# Redesigning a minibinder against an SRPBCC family protein

One leucine on a helix of the target, an SRPBCC family protein from Bacillaceae, touched every helix of the starting 65-residue minibinder. Nothing here was measured: structures and outcomes alike came from a predictive model.

Target sequence: MIKVNVSVNINKPHQEIFAYIANFENNPKWQGGMLEATFTSDGPLQKGSTYEQVATFLGKKIYTSFEVIQFEKDHLIKINSVESSFPITVTRIVEPKAAGTKVSAIVEGDASKFFKVAKGLLKAMVKHSVTSDYKRLKKLMGN

Starting binder sequence: MSELKKYLIKQKKKLEKKLKRLKKSKNKDSKKIKEVEELIEEIEAFVKYSTEELEDVMEQMVRNF

Folding the sequences together gives this model.
């Protein structure tokens, strides 16, 4: 199991940030290499909502479907990959602070097929990617 | 050679340059030096031993959130 935790402080109300990052169709605006993200479920965002995304890496398009497995408005949204041989769980958290909002991402992946040496490399690559994305989110939303 | 292996070889070269700079510093950061050395070794092992399945997993996990 690989686990990466990244956080940034953004000088905006937590409700505004949550609404932005929970709308997964915004993902291409702030995540590097993200081409498209589209809700595939109907109705309001809730546990059980689904979306599909298309990302690019090294000239390859990568298609992934996600399902919302936990939803706490203005606080936390947790998603799981669907029909993946390598399950990925992503948690996005907003926490109001005295000044601004702490925005956190927790990425968890089943790396049971990796030998011990490659797990460190995988973790480093994921941490770099997530860090870069959340720095971009901070710049986009101000401060 | 796969695109992922080519990419990792390029990253290894950047890490080797970084390692040289860290080792030349008067206030050597031994923890950082060890981290960079371990990443270089992991890249070498991945390039030598990885399978298509492991490459697919790494690519999916880097860009799937």

That leucine was target Leu121. Each design below changed one binder residue in the current lead, the best design up to that point.

## Design 1: Leu15 to Tyr

Leu15, in the binder's first helix, had no consistent contact with the target. The predicted affinity of the Tyr variant came out even with that of the starting design, which remained the lead. The ring only grazed target Ala124, probably too little to matter.

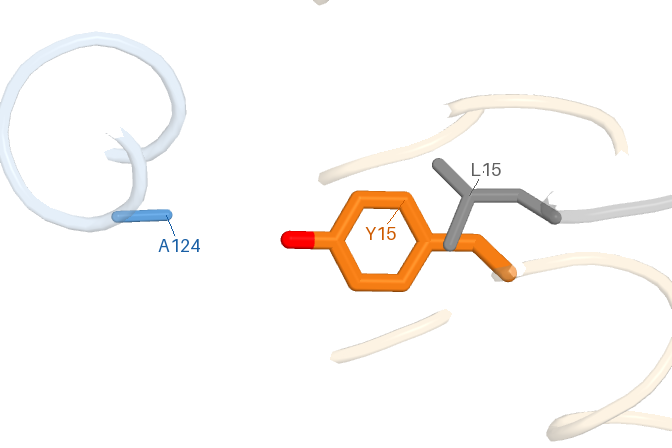
Leu15 to Tyr near target Ala124, with the old side chain gray, the new one orange and target residues blue. In every panel, a dashed line is a polar contact in that particular model; only those that persist from model to model count as bonds in the text.

## Design 2: Glu59 to Pro

Glu59, in the third helix, lay against target Phe57 and formed a salt bridge with Lys60. Modelled binding by the Pro variant trailed that of the current lead. Only the Phe57 contact survived. Proline cannot pair with lysine and tends to disrupt helices; either could explain the loss.

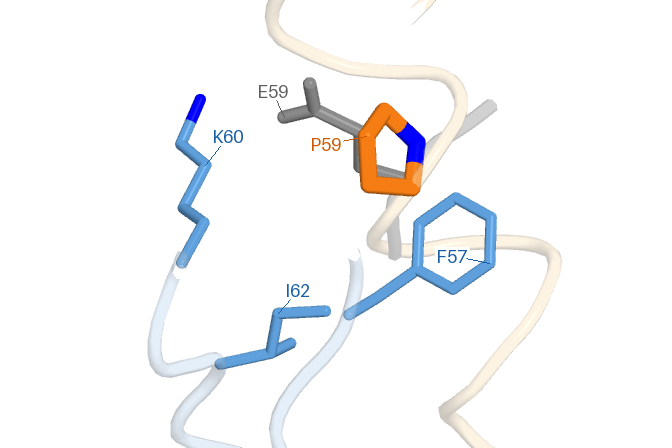
Glu59 to Pro, with target Phe57, Lys60 and Ile62.

## Design 3: Glu42 to Val

Glu42, in the second helix, touched target Val117 and Gly120 and hydrogen-bonded to the backbone of Leu121. For the Val variant, we'd expect weaker binding than the current lead's. Valine touched Val117 and Leu121 but could not supply the hydrogen bond, a likely cost. Binder Glu53 also lost its salt bridge with target Lys113.

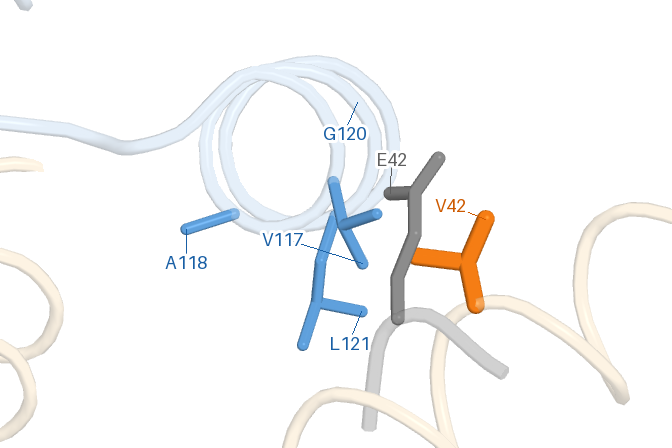
Glu42 to Val, with target Val117, Gly120 and Leu121.

## Design 4: Leu39 to Met

Leu39, in the second helix, brushed target Gly120, Leu121 and Ala124. Set against the current lead, the Met variant came out level in computed affinity and was not kept. Methionine settled against Ala124, apparently an even trade of hydrophobic contacts.

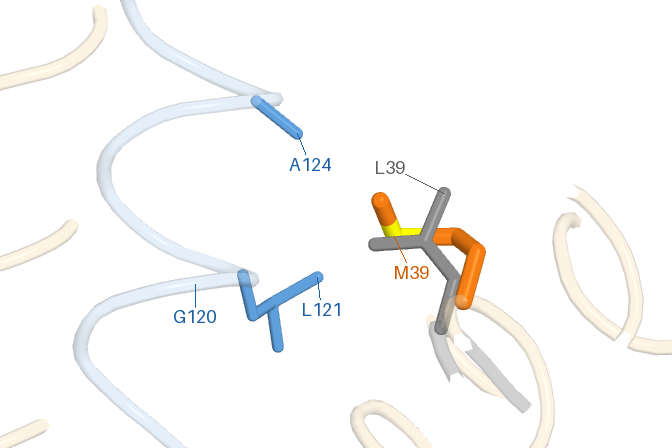
Leu39 to Met, with target Gly120, Leu121 and Ala124.

## Design 5: Tyr7 to Ile

Tyr7, in the first helix, rested on target Leu58. Predicted binding by the Ile variant fell short of the current lead's. Isoleucine still reached Leu58, but binder Leu8 lost target Met125, and binder Leu54 lost Phe114 and Phe115. Branching close to the backbone may have shifted the helices.

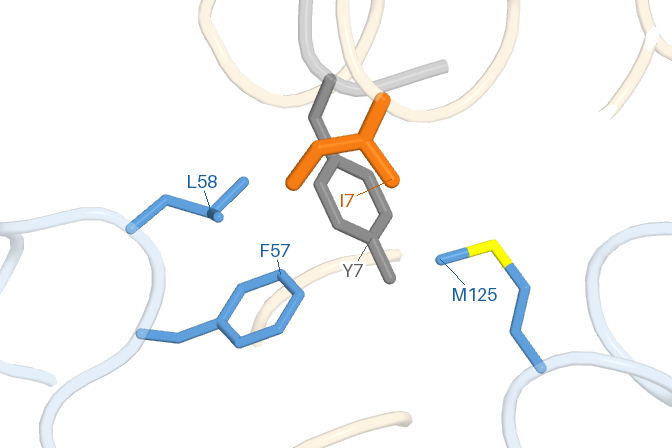
Tyr7 to Ile, with target Phe57, Leu58 and Met125.

## Design 6: Met58 to Asn

Binder Met58, in the third helix, nestled among target Phe114, Leu121, Leu122 and Met125. We'd expect the Asn variant to bind far more weakly than the current lead. It could not be placed reliably on the target, presumably because a short, polar side chain suits this oily patch poorly.

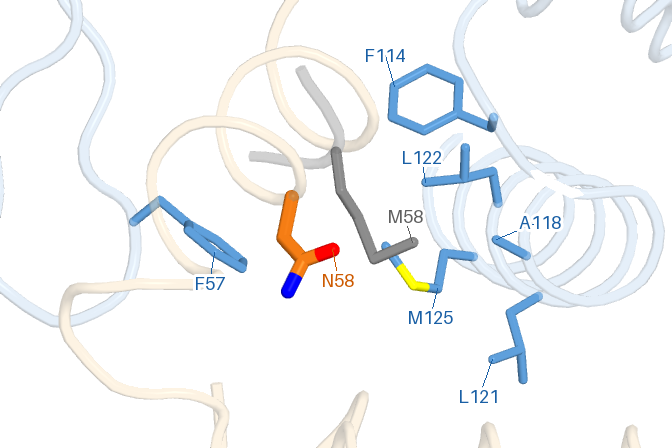
Met58 to Asn, with target Phe114, Leu121, Leu122 and Met125.

## Design 7: Phe65 to His

Phe65, the binder's last residue, lay among target Ile88, Val90, Val107, Val126 and Val130, its backbone hydrogen-bonded to Gln31. The His variant came out ahead in predicted affinity and became the current lead.

Histidine kept Gln31, Val107 and Val130, touched Ser129, and added a hydrogen bond to Asp133 and a backbone one to Arg92. A small polar ring probably suits a pocket where hydrophobic walls meet polar groups.

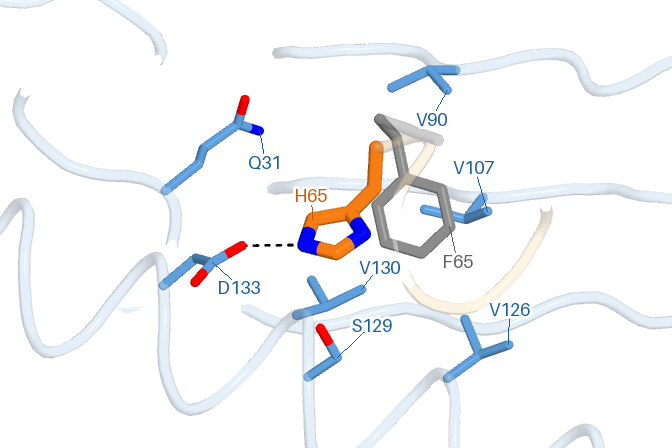
Phe65 to His, with target Gln31, Val107, Ser129, Val130 and Asp133.

## Design 8: Leu4 to Arg

Leu4, early in the first helix, leaned on target Leu58. Modelled binding by the Arg variant lagged far behind the current lead's. No dependable arrangement of the complex emerged. A charge may be unwelcome beside Leu58, though so modest a contact hardly explains the size of the drop.

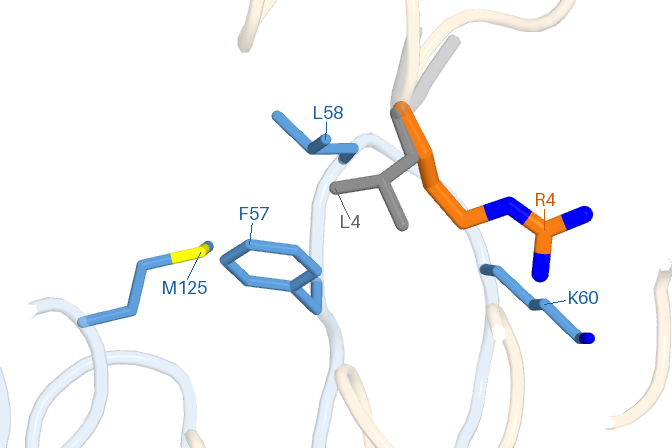
Leu4 to Arg, with target Phe57, Leu58 and Lys60.

## Design 9: Glu59 to Asp

Glu59 still touched target Phe57 and paired with Lys60. For the Asp variant, we'd expect binding on par with the current lead's, so Glu stayed. Aspartate preserved both interactions and also met Ile62. Alongside the proline result, this suggested that charge mattered more than length.

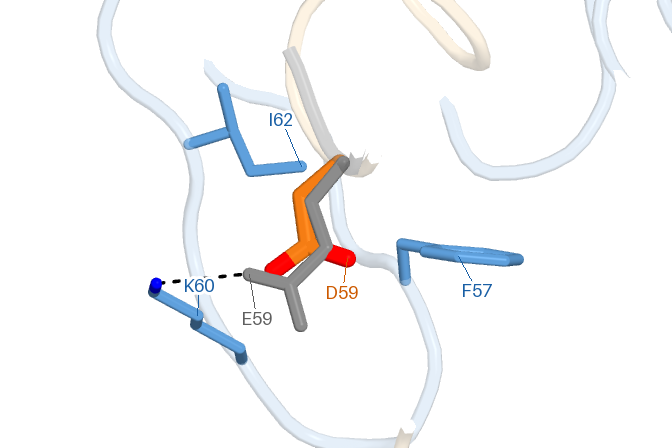
Glu59 to Asp, with target Phe57, Lys60 and Ile62.

## Design 10: Glu42 to Leu

Glu42 now touched target Val117, Ala118 and Gly120, retaining its hydrogen bond to the Leu121 backbone. The computed affinity of the Leu variant came out behind the current lead's. Leucine contacted Val117, Gly120 and Leu121, but, as with valine, the hydrogen bond vanished and binder Ile43 left Leu121. Hydrophobic contact seemed a poor substitute for that polar anchor.

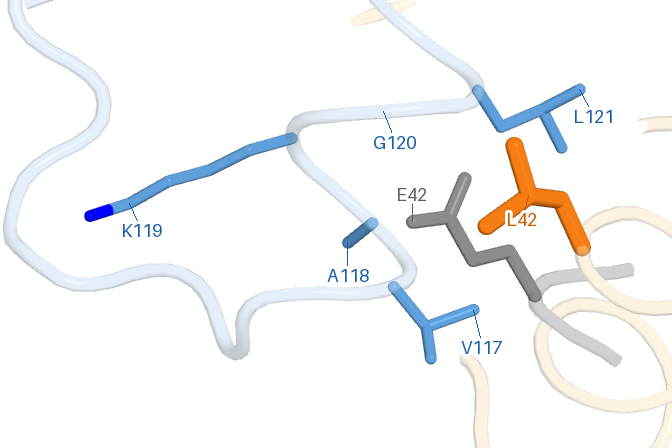
Glu42 to Leu, with target Val117, Ala118, Gly120 and Leu121.

## Design 11: Tyr7 to Met

In the current lead, Tyr7 lay against target Leu58 and Met125. Predicted binding by the Met variant resembled the lead's, and Tyr was retained. Methionine only skimmed those residues and Phe57, so close contact here appeared dispensable. Its flexible, unbranched chain may have been easier to accommodate than isoleucine.

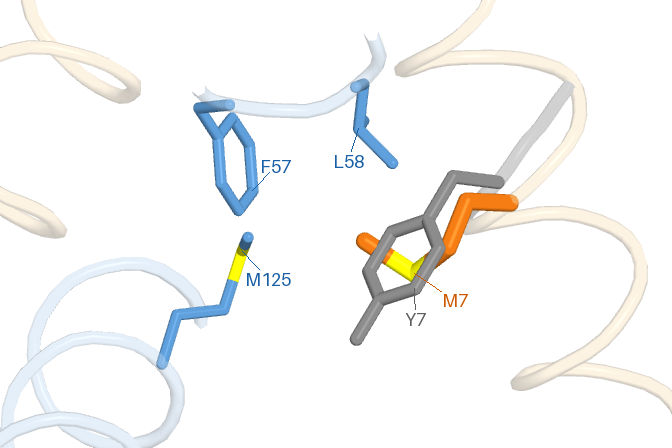
Tyr7 to Met, with target Phe57, Leu58 and Met125.

## Design 12: Asn64 to Gly

Asn64, in the binder's tail, hydrogen-bonded to target Gln53 and Thr64 and touched Phe66 and Ile88. For the Gly variant, we'd expect stronger binding than the current lead's, and it took over as lead.

Glycine itself made only glancing contacts, but binder Arg63 gained a backbone hydrogen bond to target Gln53 and another bond to Ser129. Removing the side chain probably gave the tail room and flexibility to seat itself.

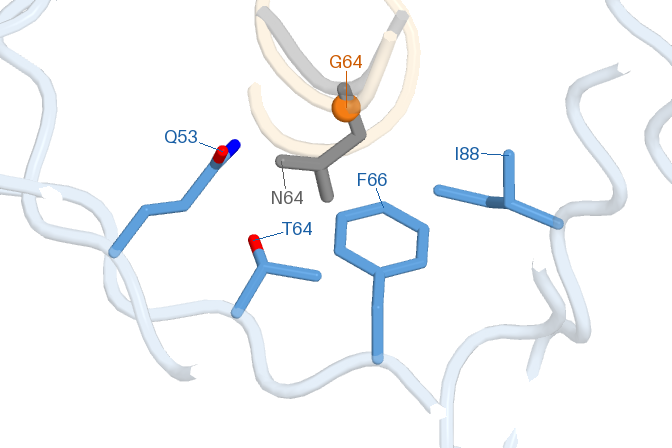
Asn64 to Gly, with target Gln53, Thr64, Phe66 and Ile88.

## Design 13: Ile43 to Met

Ile43, in the second helix, sat against target Leu121. The Met variant came out even with the current lead in modelled affinity and was set aside. Methionine made the same contact, suggesting that either hydrophobic shape would serve.

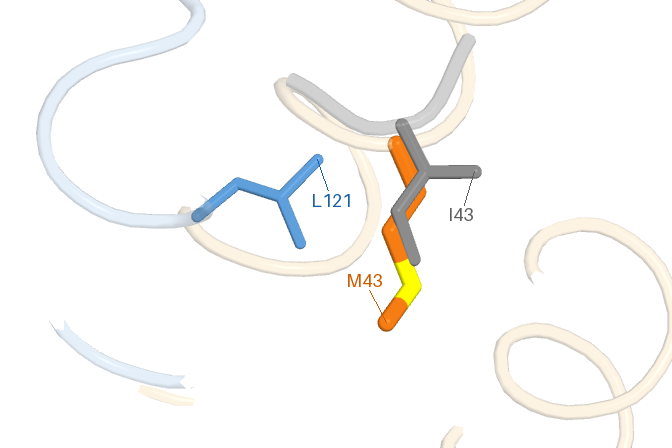
Ile43 to Met beside target Leu121.

## Design 14: Val57 to Ile

Binder Val57, in the third helix, touched target Phe86 and Phe115. Computed binding by the Ile variant matched the current lead's, so Val stayed. Isoleucine met Phe86, Lys113 and Phe114, and binder Glu53 regained its salt bridge with Lys113. These contacts did not explain the unchanged outcome.

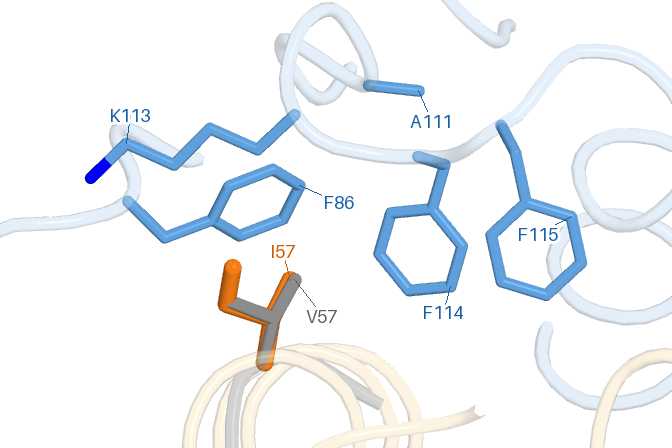
Val57 to Ile, with target Phe86, Lys113, Phe114 and Phe115.

## Design 15: Gly64 to Ala

Gly64 lightly brushed target Gln53, Phe66, Ile88, Val90 and Val107. We'd expect the Ala variant to bind less tightly than the current lead. The methyl group pressed on Phe66 and Ile88, while binder Arg63 lost target Ile62 and His65 lost Val107. Like asparagine, alanine may have crowded or stiffened the tail.

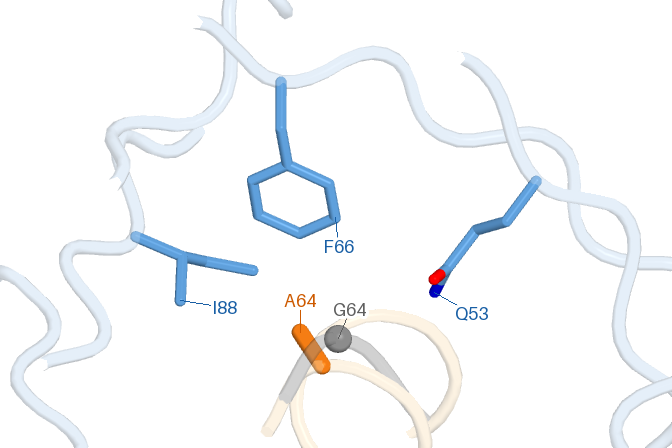
Gly64 to Ala, with target Gln53, Phe66 and Ile88.

## Design 16: Arg63 to Leu

Arg63, ending the third helix, hydrogen-bonded to target Ser129 and the backbones of Gly32 and Thr56, and through its own backbone to Gln53. It also lay along Ala55, Phe57 and Ile62. The predicted affinity of the Leu variant came out below the current lead's. Only the Ala55 and Phe57 contacts remained, so losing the hydrogen-bond network was the likely cause.

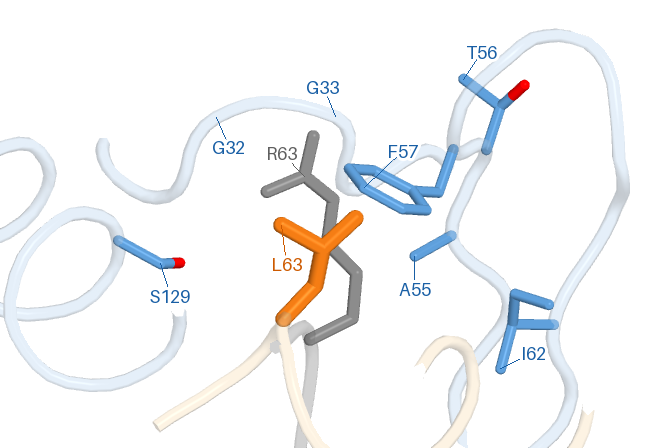
Arg63 to Leu, with target Gly32, Ala55, Thr56, Phe57 and Ser129.

## Design 17: His65 to Trp

His65 touched target Val107 and Val130 and hydrogen-bonded to Ser129 and Asp133, with backbone bonds to Gln31 and Arg92. Modelled binding by the Trp variant trailed the current lead's by a wide margin. Tryptophan reached Phe66, Ile88 and Val90 as well, but kept only the Arg92 hydrogen bond. As with phenylalanine, a larger ring apparently could not replace histidine's polar partnerships.

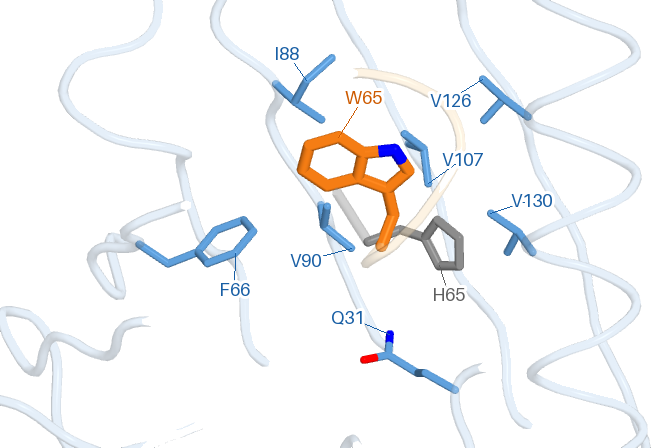
His65 to Trp, with target Gln31, Phe66, Ile88, Val90, Val107 and Val130.

## Design 18: Leu54 to Asp

Leu54, near the start of the third helix, rested on target Phe114 and Phe115. For the Asp variant, we'd expect tighter binding than the current lead's, and the mutation was carried forward.

Aspartate kept both contacts and hydrogen-bonded to the Phe115 backbone, while binder Ala45 gained Phe115 and Phe46 traded Leu121 for Phe114. This aromatic loop offered a backbone partner that leucine's side chain could not use, which probably accounted for the gain.

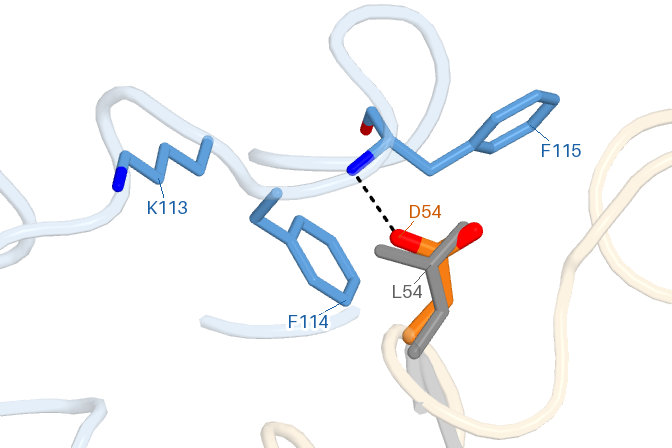
Leu54 to Asp, with target Lys113, Phe114 and Phe115.

## Design 19: Asp56 to Arg

Asp56, in the third helix, formed a salt bridge with target Lys60. The Arg variant came out even with the current lead in predicted affinity and was not adopted. Arginine gave up the bridge and just grazed Phe86, which binder Gln60 now touched. The bridge was perhaps redundant with that of Glu59.

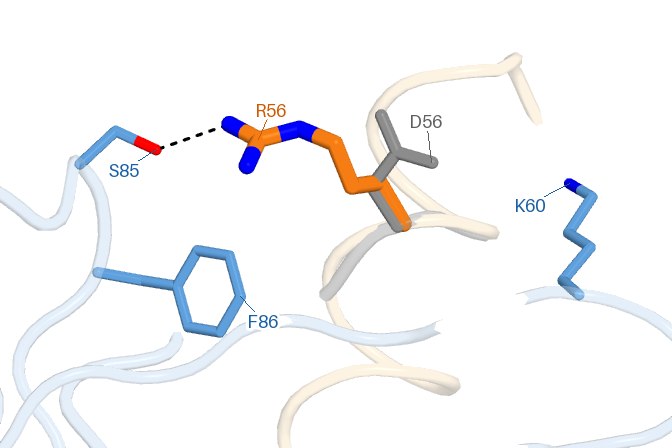
Asp56 to Arg, with target Lys60, Ser85 and Phe86.

## What the target wants from a binder

The best design overall was Design 18, combining Phe65 to His, Asn64 to Gly and Leu54 to Asp. It was predicted to bind far better than the starting design, with a confidently modelled interface.

Final binder sequence: MSELKKYLIKQKKKLEKKLKRLKKSKNKDSKKIKEVEELIEEIEAFVKYSTEEDEDVMEQMVRGH

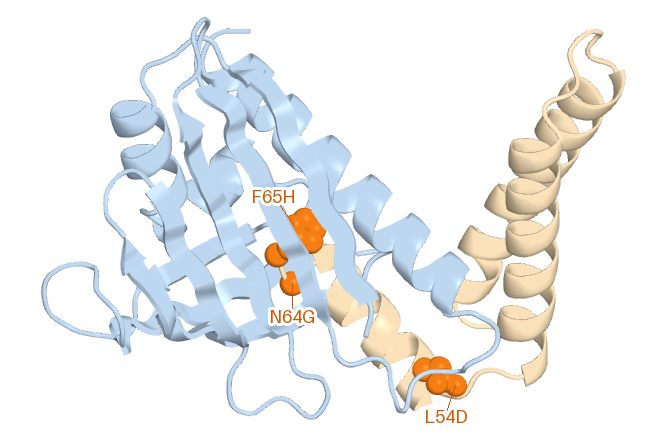
The final complex, with the target pale blue, the binder pale orange and the changed side chains as orange spheres.

The predictions favor hydrophobic side chains at binder Met58, facing target Leu121, Leu122 and Met125, and at Leu4, facing Leu58. Around these they favor polar anchors: Glu42 and Asp54 for the target backbone at Leu121 and Phe115, and either acid at position 59 for Lys60. At the binder's end, they favor the hydrogen bonds of Arg63, glycine at 64, and histidine at 65 to reach target Ser129 and Asp133.

Binder positions 15, 39, 43, 56 and 57 tolerated the substitutions tried, and position 7 accepted Met but not Ile. The predictions argue against Asn at 58, Arg at 4, Pro at 59, even a methyl group at 64, and trading the hydrogen bonds at 42, 63 or 65 for hydrophobic bulk.